# Side-chain replacements in a nanobody directed at a bacterial EndoU nuclease domain

A loop methionine, with a glycine on one side and a valine on the other, marked the site studied on this bacterial EndoU nuclease domain-containing protein. The binder was a 116-residue nanobody (VHH), numbered sequentially rather than by an antibody scheme. All structures and changes in binding were computed, and none was confirmed by measurement.

Target sequence: MGFYQLGKVGLVIFKTPIAAKGVIQLTKKTFGHTFTTHGDNMTNFLLNRAKGSGMVQGQFLNNQKAAQFILDNVSKTLNGAVNIPIPKGFPARIIMPDGTFKAATHIRLVPSGSGVKTAYPLIP

Starting nanobody: QVQLVESGGGLVRTGGSLRLSCAASGSGVSNKPMKWYRQAPGLQREWIATIASDGHTYYASSVEGRFTGSRENEETVYLYLNNLEPEDTAVYYCEVSIRRGRISYWGQGTQVTVSS

Predicted starting complex, target first:
Amino acid sequence: MGFYQLGKVGLVIFKTPIAAKGVIQLTKKTFGHTFTTHGDNMTNFLLNRAKGSGMVQGQFLNNQKAAQFILDNVSKTLNGAVNIPIPKGFPARIIMPDGTFKAATHIRLVPSGSGVKTAYPLIP
Amino acid sequence: QVQLVESGGGLVRTGGSLRLSCAASGSGVSNKPMKWYRQAPGLQREWIATIASDGHTYYASSVEGRFTGSRENEETVYLYLNNLEPEDTAVYYCEVSIRRGRISYWGQGTQVTVSS
Repeated sequence: MGFYQLGKVGLVIFKTPIAAKGVIQLTKKTFGHTFTTHGDNMTNFLLNRAKGSGMVQGQFLNNQKAAQFILDNVSKTLNGAVNIPIPKGFPARIIMPDGTFKAATHIRLVPSGSGVKTAYPLIP
Repeated sequence: QVQLVESGGGLVRTGGSLRLSCAASGSGVSNKPMKWYRQAPGLQREWIATIASDGHTYYASSVEGRFTGSRENEETVYLYLNNLEPEDTAVYYCEVSIRRGRISYWGQGTQVTVSS
């Protein structure tokens, strides 16, 4: 997926997946439930879910950087979900059921027909 | 309908090792994440390990480096307890959730007692 502007003569409707000033729109069509579940404002939800489920939870600590990473890598999901390594210091973490944190090492992308249905940090 | 059976507990000296097992049976339990918890007298049940469906294992900070979980098959997991300390004395439980986490099943537990 690339970036494009609306072009038109008359009343033709196009999509612009990237808003002005470089702010990525965090739409459900493109990102599914990525940021409503794993976003940078979801700390308390994810702490509670980890504790209650006994399952680790990945969290992005900067939604715009995560969105850019996802868009840059979504083409790698051609054959299904993938785990993609992230650089040291990427703003992402793993929340453990005991409430402690670990640095994430990868981001998993789960494709949809128009982007991802979800993405989240993990340690494979 | 679902049953979990823990086994392998016992009395062991400080520094000793045990292997716990958890066997799940019943509809819907195949290859689900299986979790280990423990509860010492007077304390809240504490999560200690998760063996996820994809084979990844995760540990509470209190046991990391000493305990190792593994999956034998779709219904059975182990927990290897090494370098045991008196603070590890507890009843150890396994847990599985089905129906997307809506229903949880617990075993009856297996006692681990670590003596000085």

In the starting model, binder P33 and T50 lay against that methionine, target M55. Binder W47 covered target M96, P97 and D98, while binder S61 and E64 made polar contacts with target D98 and K102, respectively. Each variant was built on, and compared with, the best design so far, termed the incumbent. All replacements were in the binder.

## K35F

K35, in CDR1, rested against target G54 and was replaced with phenylalanine. The variant's predicted grip on the target was far looser than before. No reliable pose emerged, and the starting design remained the incumbent. A rigid ring may have fitted poorly where a flexible, charged chain had met the loop.

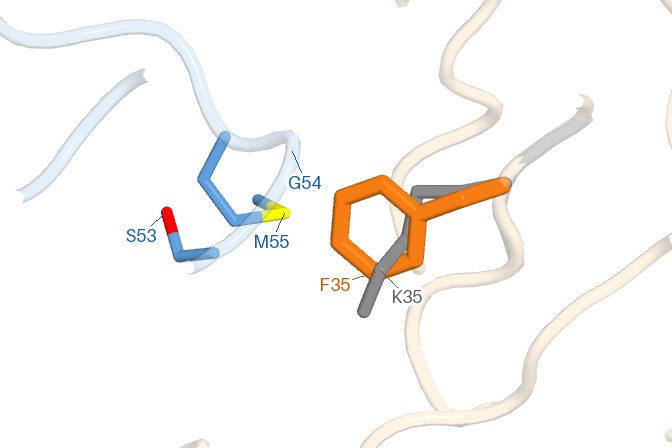
K35F overlaid on the earlier pose near target S53, G54 and M55, with the old side chain gray, the new one orange and target residues blue. Only one of the repeated predictions is pictured each time, with dashes for its possible hydrogen bonds; a bond that most other predictions lack is treated as absent in the text.

## K32Q

K32, a CDR1 residue with no persistent target contact, became glutamine. With this replacement, the binder was predicted to bind better, and K32Q was carried forward. Q32 also stayed clear of the target, but binder K35 gained contact with target M55. The effect was presumably indirect, perhaps through CDR1 shape or reduced positive charge.

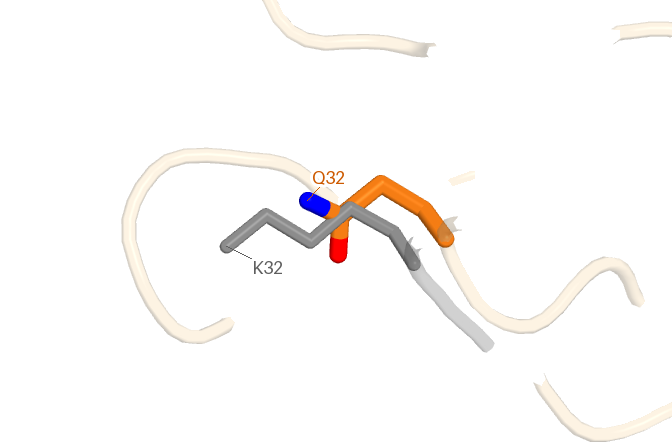
K32Q, with no target residue close enough to be drawn.

## H56P

H56, in CDR2, lay against target P124 and hydrogen-bonded to its backbone. Its proline variant was assessed as probably a better binder and became the incumbent. P56 gave up the hydrogen bond but contacted both target I123 and P124, and binder S61 gained a hydrogen bond to target D98. A compact nonpolar ring plausibly suited these hydrophobic terminal residues, and may also have stiffened CDR2.

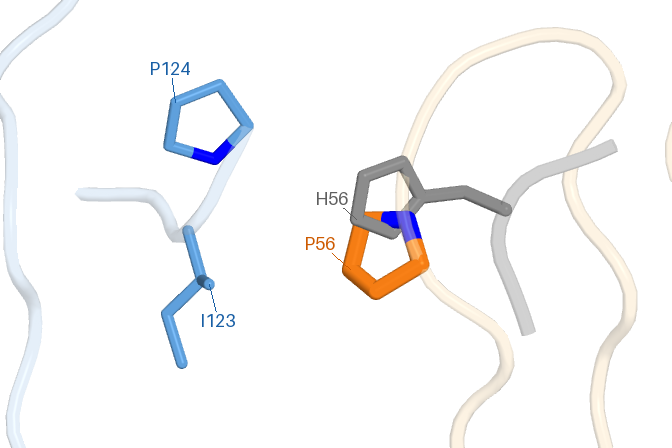
H56P beside target I123 and P124.

## P33L and Y58K

This variant changed P33, which touched target M55, and Y58, which lay on target V56 and M96 and hydrogen-bonded to the I123 backbone. The predicted result was much poorer binding, and neither replacement was kept. The complex could not be modelled with confidence. Placing a charge on a hydrophobic patch and losing proline's rigidity were both possible causes.

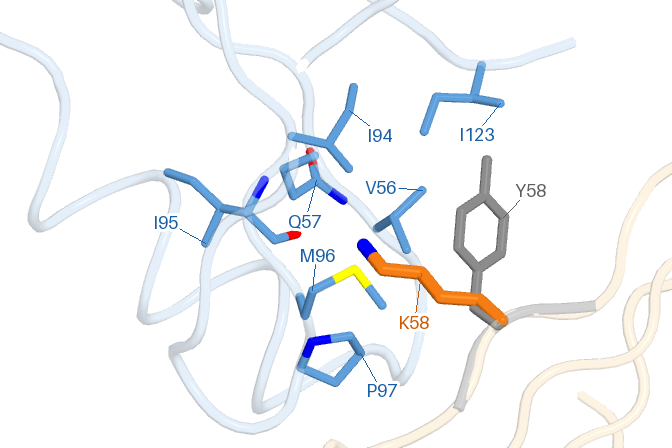
Y58K overlaid on the earlier pose, with target residues including V56, M96 and I123.

## Y58F

Y58 was next changed alone, removing the hydroxyl from the ring that met target V56, M96 and I123. The variant's hold was predicted to be much weaker, so the incumbent stood. No dependable pose was found. In this background, the hydrogen bond to the I123 backbone may have helped to seat the ring.

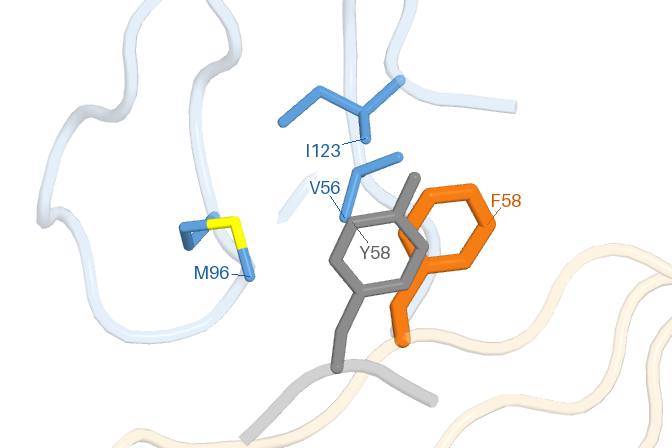
Y58F beside target V56, M96 and I123.

## K35A

K35, now in contact with target M55, was shortened to alanine. The binder ended up with far worse predicted binding, and lysine was retained. Its placement on the target became uncertain. Together with K35F, this suggested a need for lysine's flexible reach or charge, which neither nonpolar residue supplied.

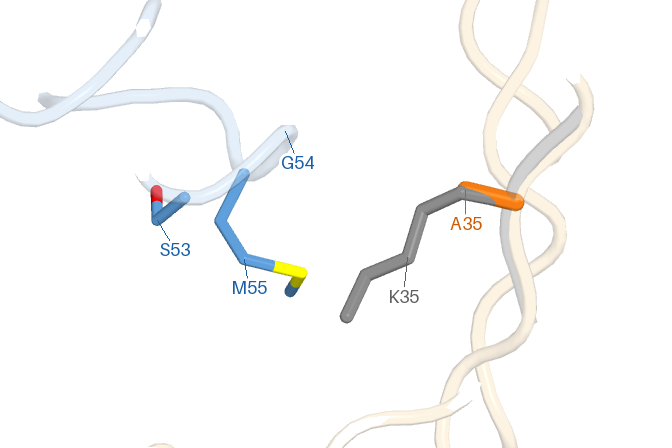
K35A overlaid on the earlier pose near target S53, G54 and M55.

## P33Y

P33, which sat against target M55, was enlarged to tyrosine. The variant was rated a probably worse binder and was set aside. Y33 still touched M55, but binder T50 no longer did. The larger ring may have disturbed the way the two binder residues shared the methionine.

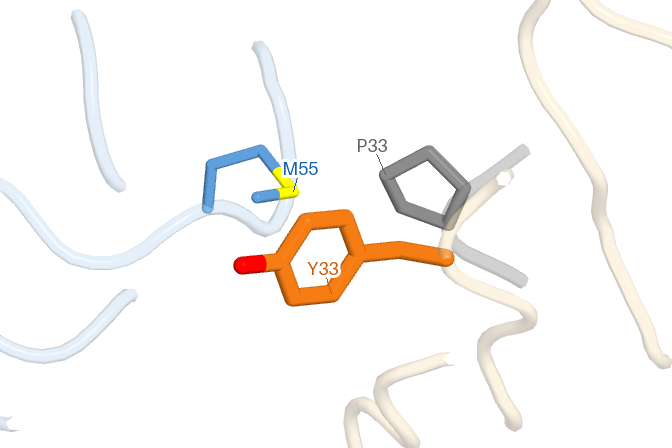
P33Y beside target M55.

## P56Q and R99G

P56, lying on target I123 and P124, became glutamine, while R99 in CDR3, which had no stable target contact, became glycine. The calculations indicated much poorer binding, and the incumbent was unchanged. No convincing pose remained. A polar side chain may have suited the hydrophobic terminus poorly, or glycine may have loosened CDR3; the two effects were not separated.

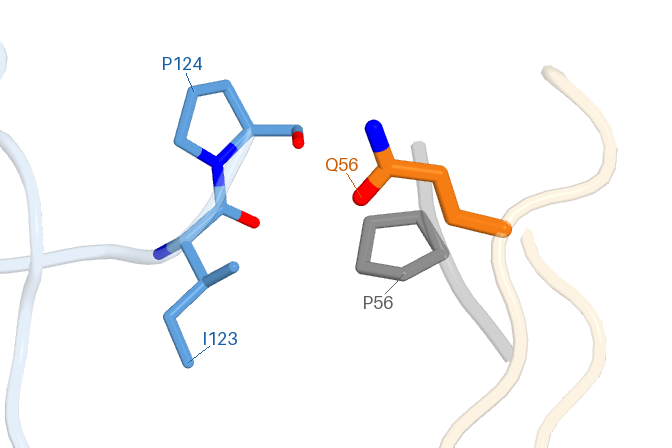
P56Q overlaid on the earlier pose near target I123 and P124.

## K35D and Y58L

Aspartate replaced K35, which contacted target M55, and leucine replaced Y58, which met target V56, M96 and I123. The modelled grip was far looser than the incumbent's, and both replacements were discarded. The binder could not be placed reliably. Charge reversal at position 35 or loss of the aromatic ring at 58 could each have been responsible.

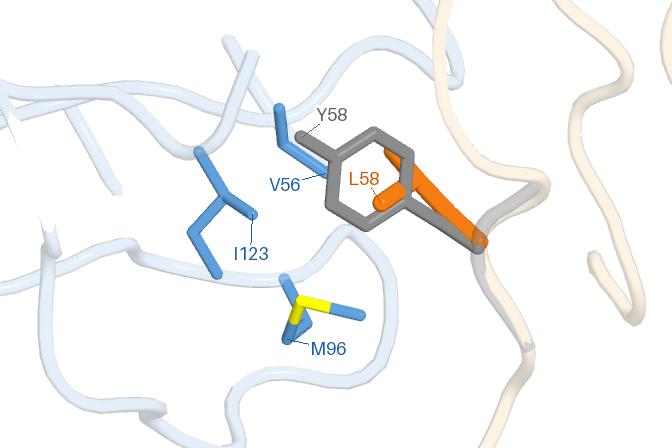
Y58L overlaid on the earlier pose near target V56, M96 and I123.

## T50K

T50, in CDR2, hydrogen-bonded to the backbone of target G54 and touched M55. With lysine in its place, the binder was expected to bind far worse, and threonine stayed. No trustworthy pose was obtained. A long, charged side chain probably could not reproduce threonine's close approach to the loop backbone.

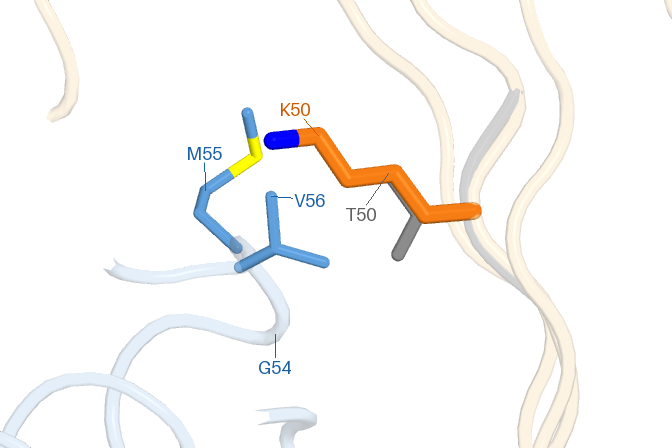
T50K overlaid on the earlier pose near target G54, M55 and V56.

## T50I

The same threonine, with its contacts to target G54 and M55, became isoleucine, which is similarly branched but lacks a hydroxyl. This variant was judged probably a much worse binder and was not adopted. I50 kept the M55 contact but lost the G54 hydrogen bond. A new bond from binder K35 to the target S53 backbone apparently did not compensate, pointing to a role for threonine's hydroxyl.

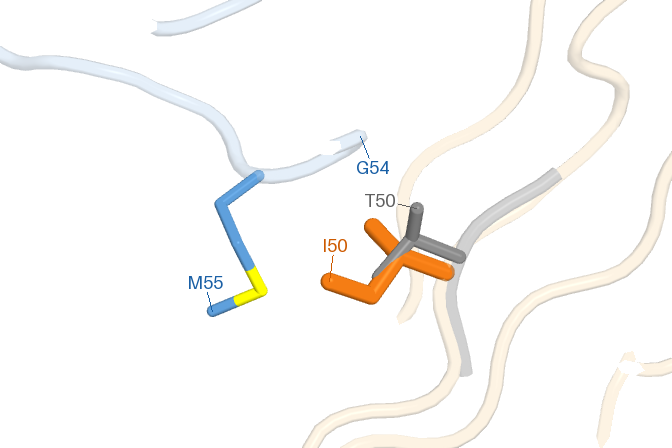
T50I beside target G54 and M55.

## A52Q and Y58F

A52, in CDR2 and without lasting target contact, became glutamine, and Y58, on target V56, M96 and I123, again became phenylalanine. The prediction was improved binding, and both replacements entered the incumbent. Q52 only grazed target M55, while F58 lay against V56, M96 and I123 without the hydrogen bond.

Because Y58F alone had fared so poorly in the same background, Q52 appeared to make phenylalanine acceptable, although its slight contact did not explain how. A52Q was not tested alone.

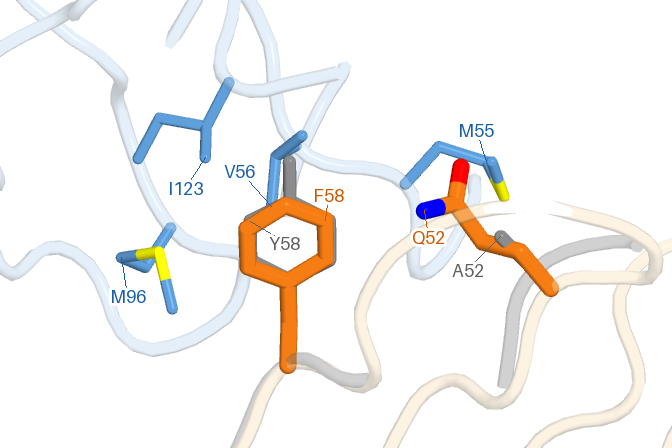
A52Q and Y58F with target M55, V56, M96 and I123.

## T50N

T50, still bonded to the target G54 backbone and touching M55, was replaced with asparagine. The variant's computed hold was much weaker, and it was dropped. The model gave no reliable pose. Hydrogen-bonding capacity alone thus seemed insufficient: the lysine, isoleucine and asparagine variants together implied a need for threonine's small size and precisely placed hydroxyl.

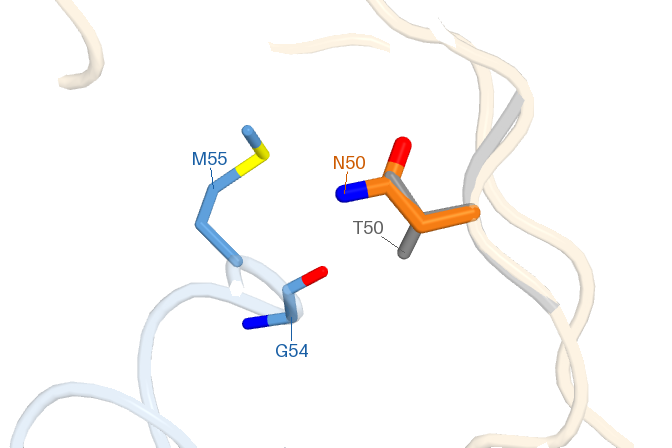
T50N overlaid on the earlier pose near target G54 and M55.

## Q32K and R100G

Q32 was returned to lysine and R100, in CDR3, became glycine; neither had been in sustained contact with the target. The binder was predicted to bind far worse, and the incumbent was kept. Neither new residue engaged the target, so contacts offered no explanation. The direction agreed with the earlier preference for Q32, but the share due to R100G was unknown.

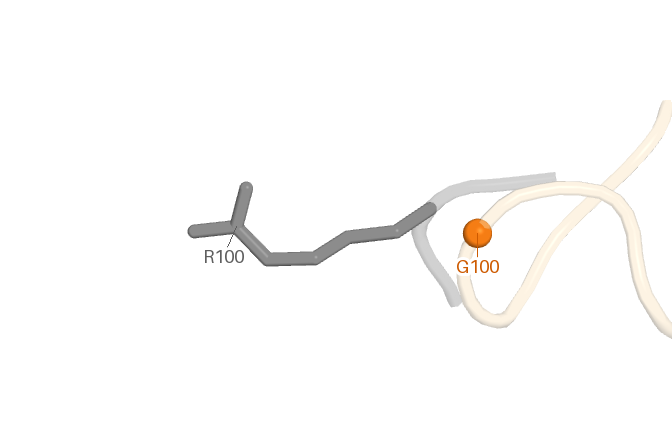
R100G, with no target residue close enough to be drawn.

## Q52F

Q52, which only brushed target M55, became phenylalanine. The variant was classed as probably a much worse binder, and glutamine was retained. F52 contacted target R49, S53 and M55, but the nanobody adopted a different pose. The bulky ring may have gained these local contacts at the expense of the wider interface.

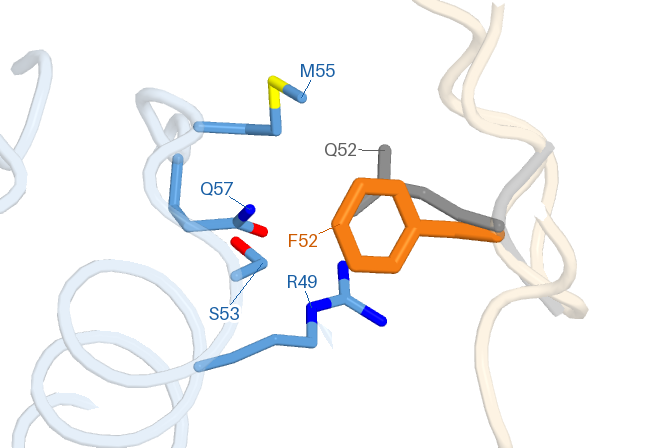
Q52F with target R49, S53, M55 and Q57, the earlier binder overlaid on the variant's pose.

## P33A

P33, against target M55, was reduced to alanine. The computed outcome was much poorer binding, leaving the incumbent in place. No well-defined pose was found. Since both a smaller and a larger residue had fared worse, proline's particular shape or its constraint on the CDR1 backbone probably mattered.

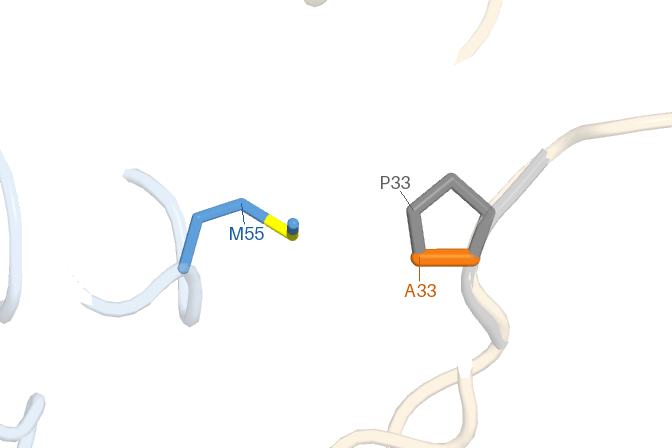
P33A overlaid on the earlier pose near target M55.

## P56H

P56, on target I123 and P124, was reverted to the original histidine. The predicted grip was far looser, and proline was kept. The binder no longer had a credible placement. This agreed with the earlier comparison of the two residues and supported a preference for a compact, rigid side chain here.

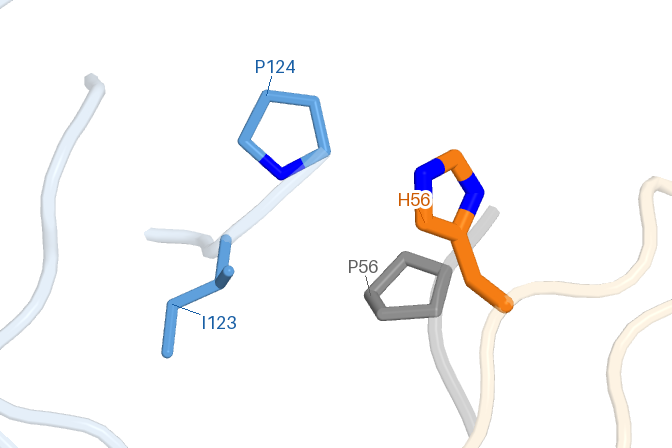
P56H overlaid on the earlier pose near target I123 and P124.

## D54E

D54, a CDR2 residue that made no consistent target contact, was lengthened to glutamate. The binder ended up with better predicted binding, and this variant became the incumbent. E54 kept the negative charge and likewise stayed off the target, so the contacts did not account for the gain.

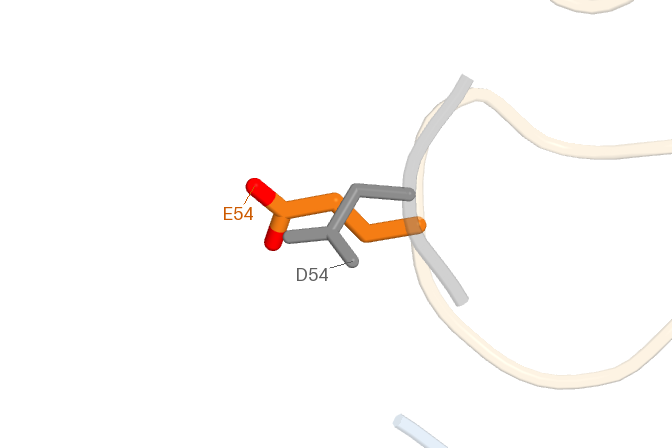
D54E, with no target residue close enough to be drawn.

## The resulting design and the preferences of the site

The best design overall carried K32Q, A52Q, D54E, H56P and Y58F. It was predicted to bind far better than the starting nanobody, and its interface was modelled with confidence.

Final nanobody: QVQLVESGGGLVRTGGSLRLSCAASGSGVSNQPMKWYRQAPGLQREWIATIQSEGPTFYASSVEGRFTGSRENEETVYLYLNNLEPEDTAVYYCEVSIRRGRISYWGQGTQVTVSS

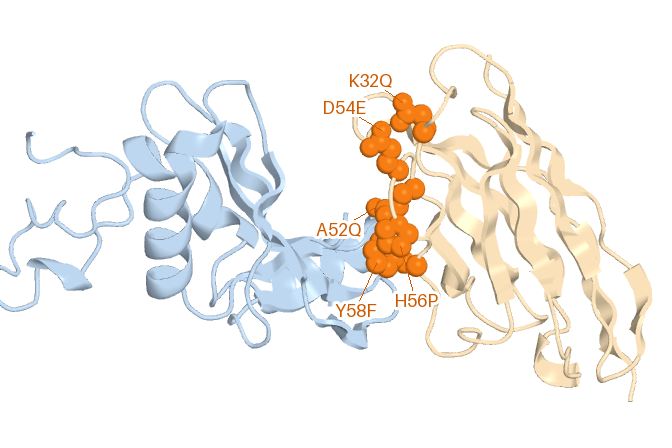
The final complex, with the target pale blue, the binder pale orange and side chains that differ from the start as orange spheres.

At target G54 and M55, the predictions favored a closely fitted trio of binder residues: a rigid proline at 33, a long, flexible lysine at 35, and a threonine at 50 to hydrogen-bond to the G54 backbone. On the neighboring hydrophobic surface, they favored proline at binder position 56, against target I123, and an aromatic ring at 58, across target V56, M96 and I123. Phenylalanine served there only when accompanied by binder Q52.

Binder W47 on target M96, P97 and D98, the hydrogen bonds from binder S61 to target D98, and the salt bridge from binder E64 to target K102 completed the interface, although these positions were never varied. Away from direct contact, the predictions preferred binder Q32 and E54. They disfavored aromatic bulk at binder positions 33, 35 and 52, alanine at 33 or 35, histidine at 56, and every tested departure from threonine at 50.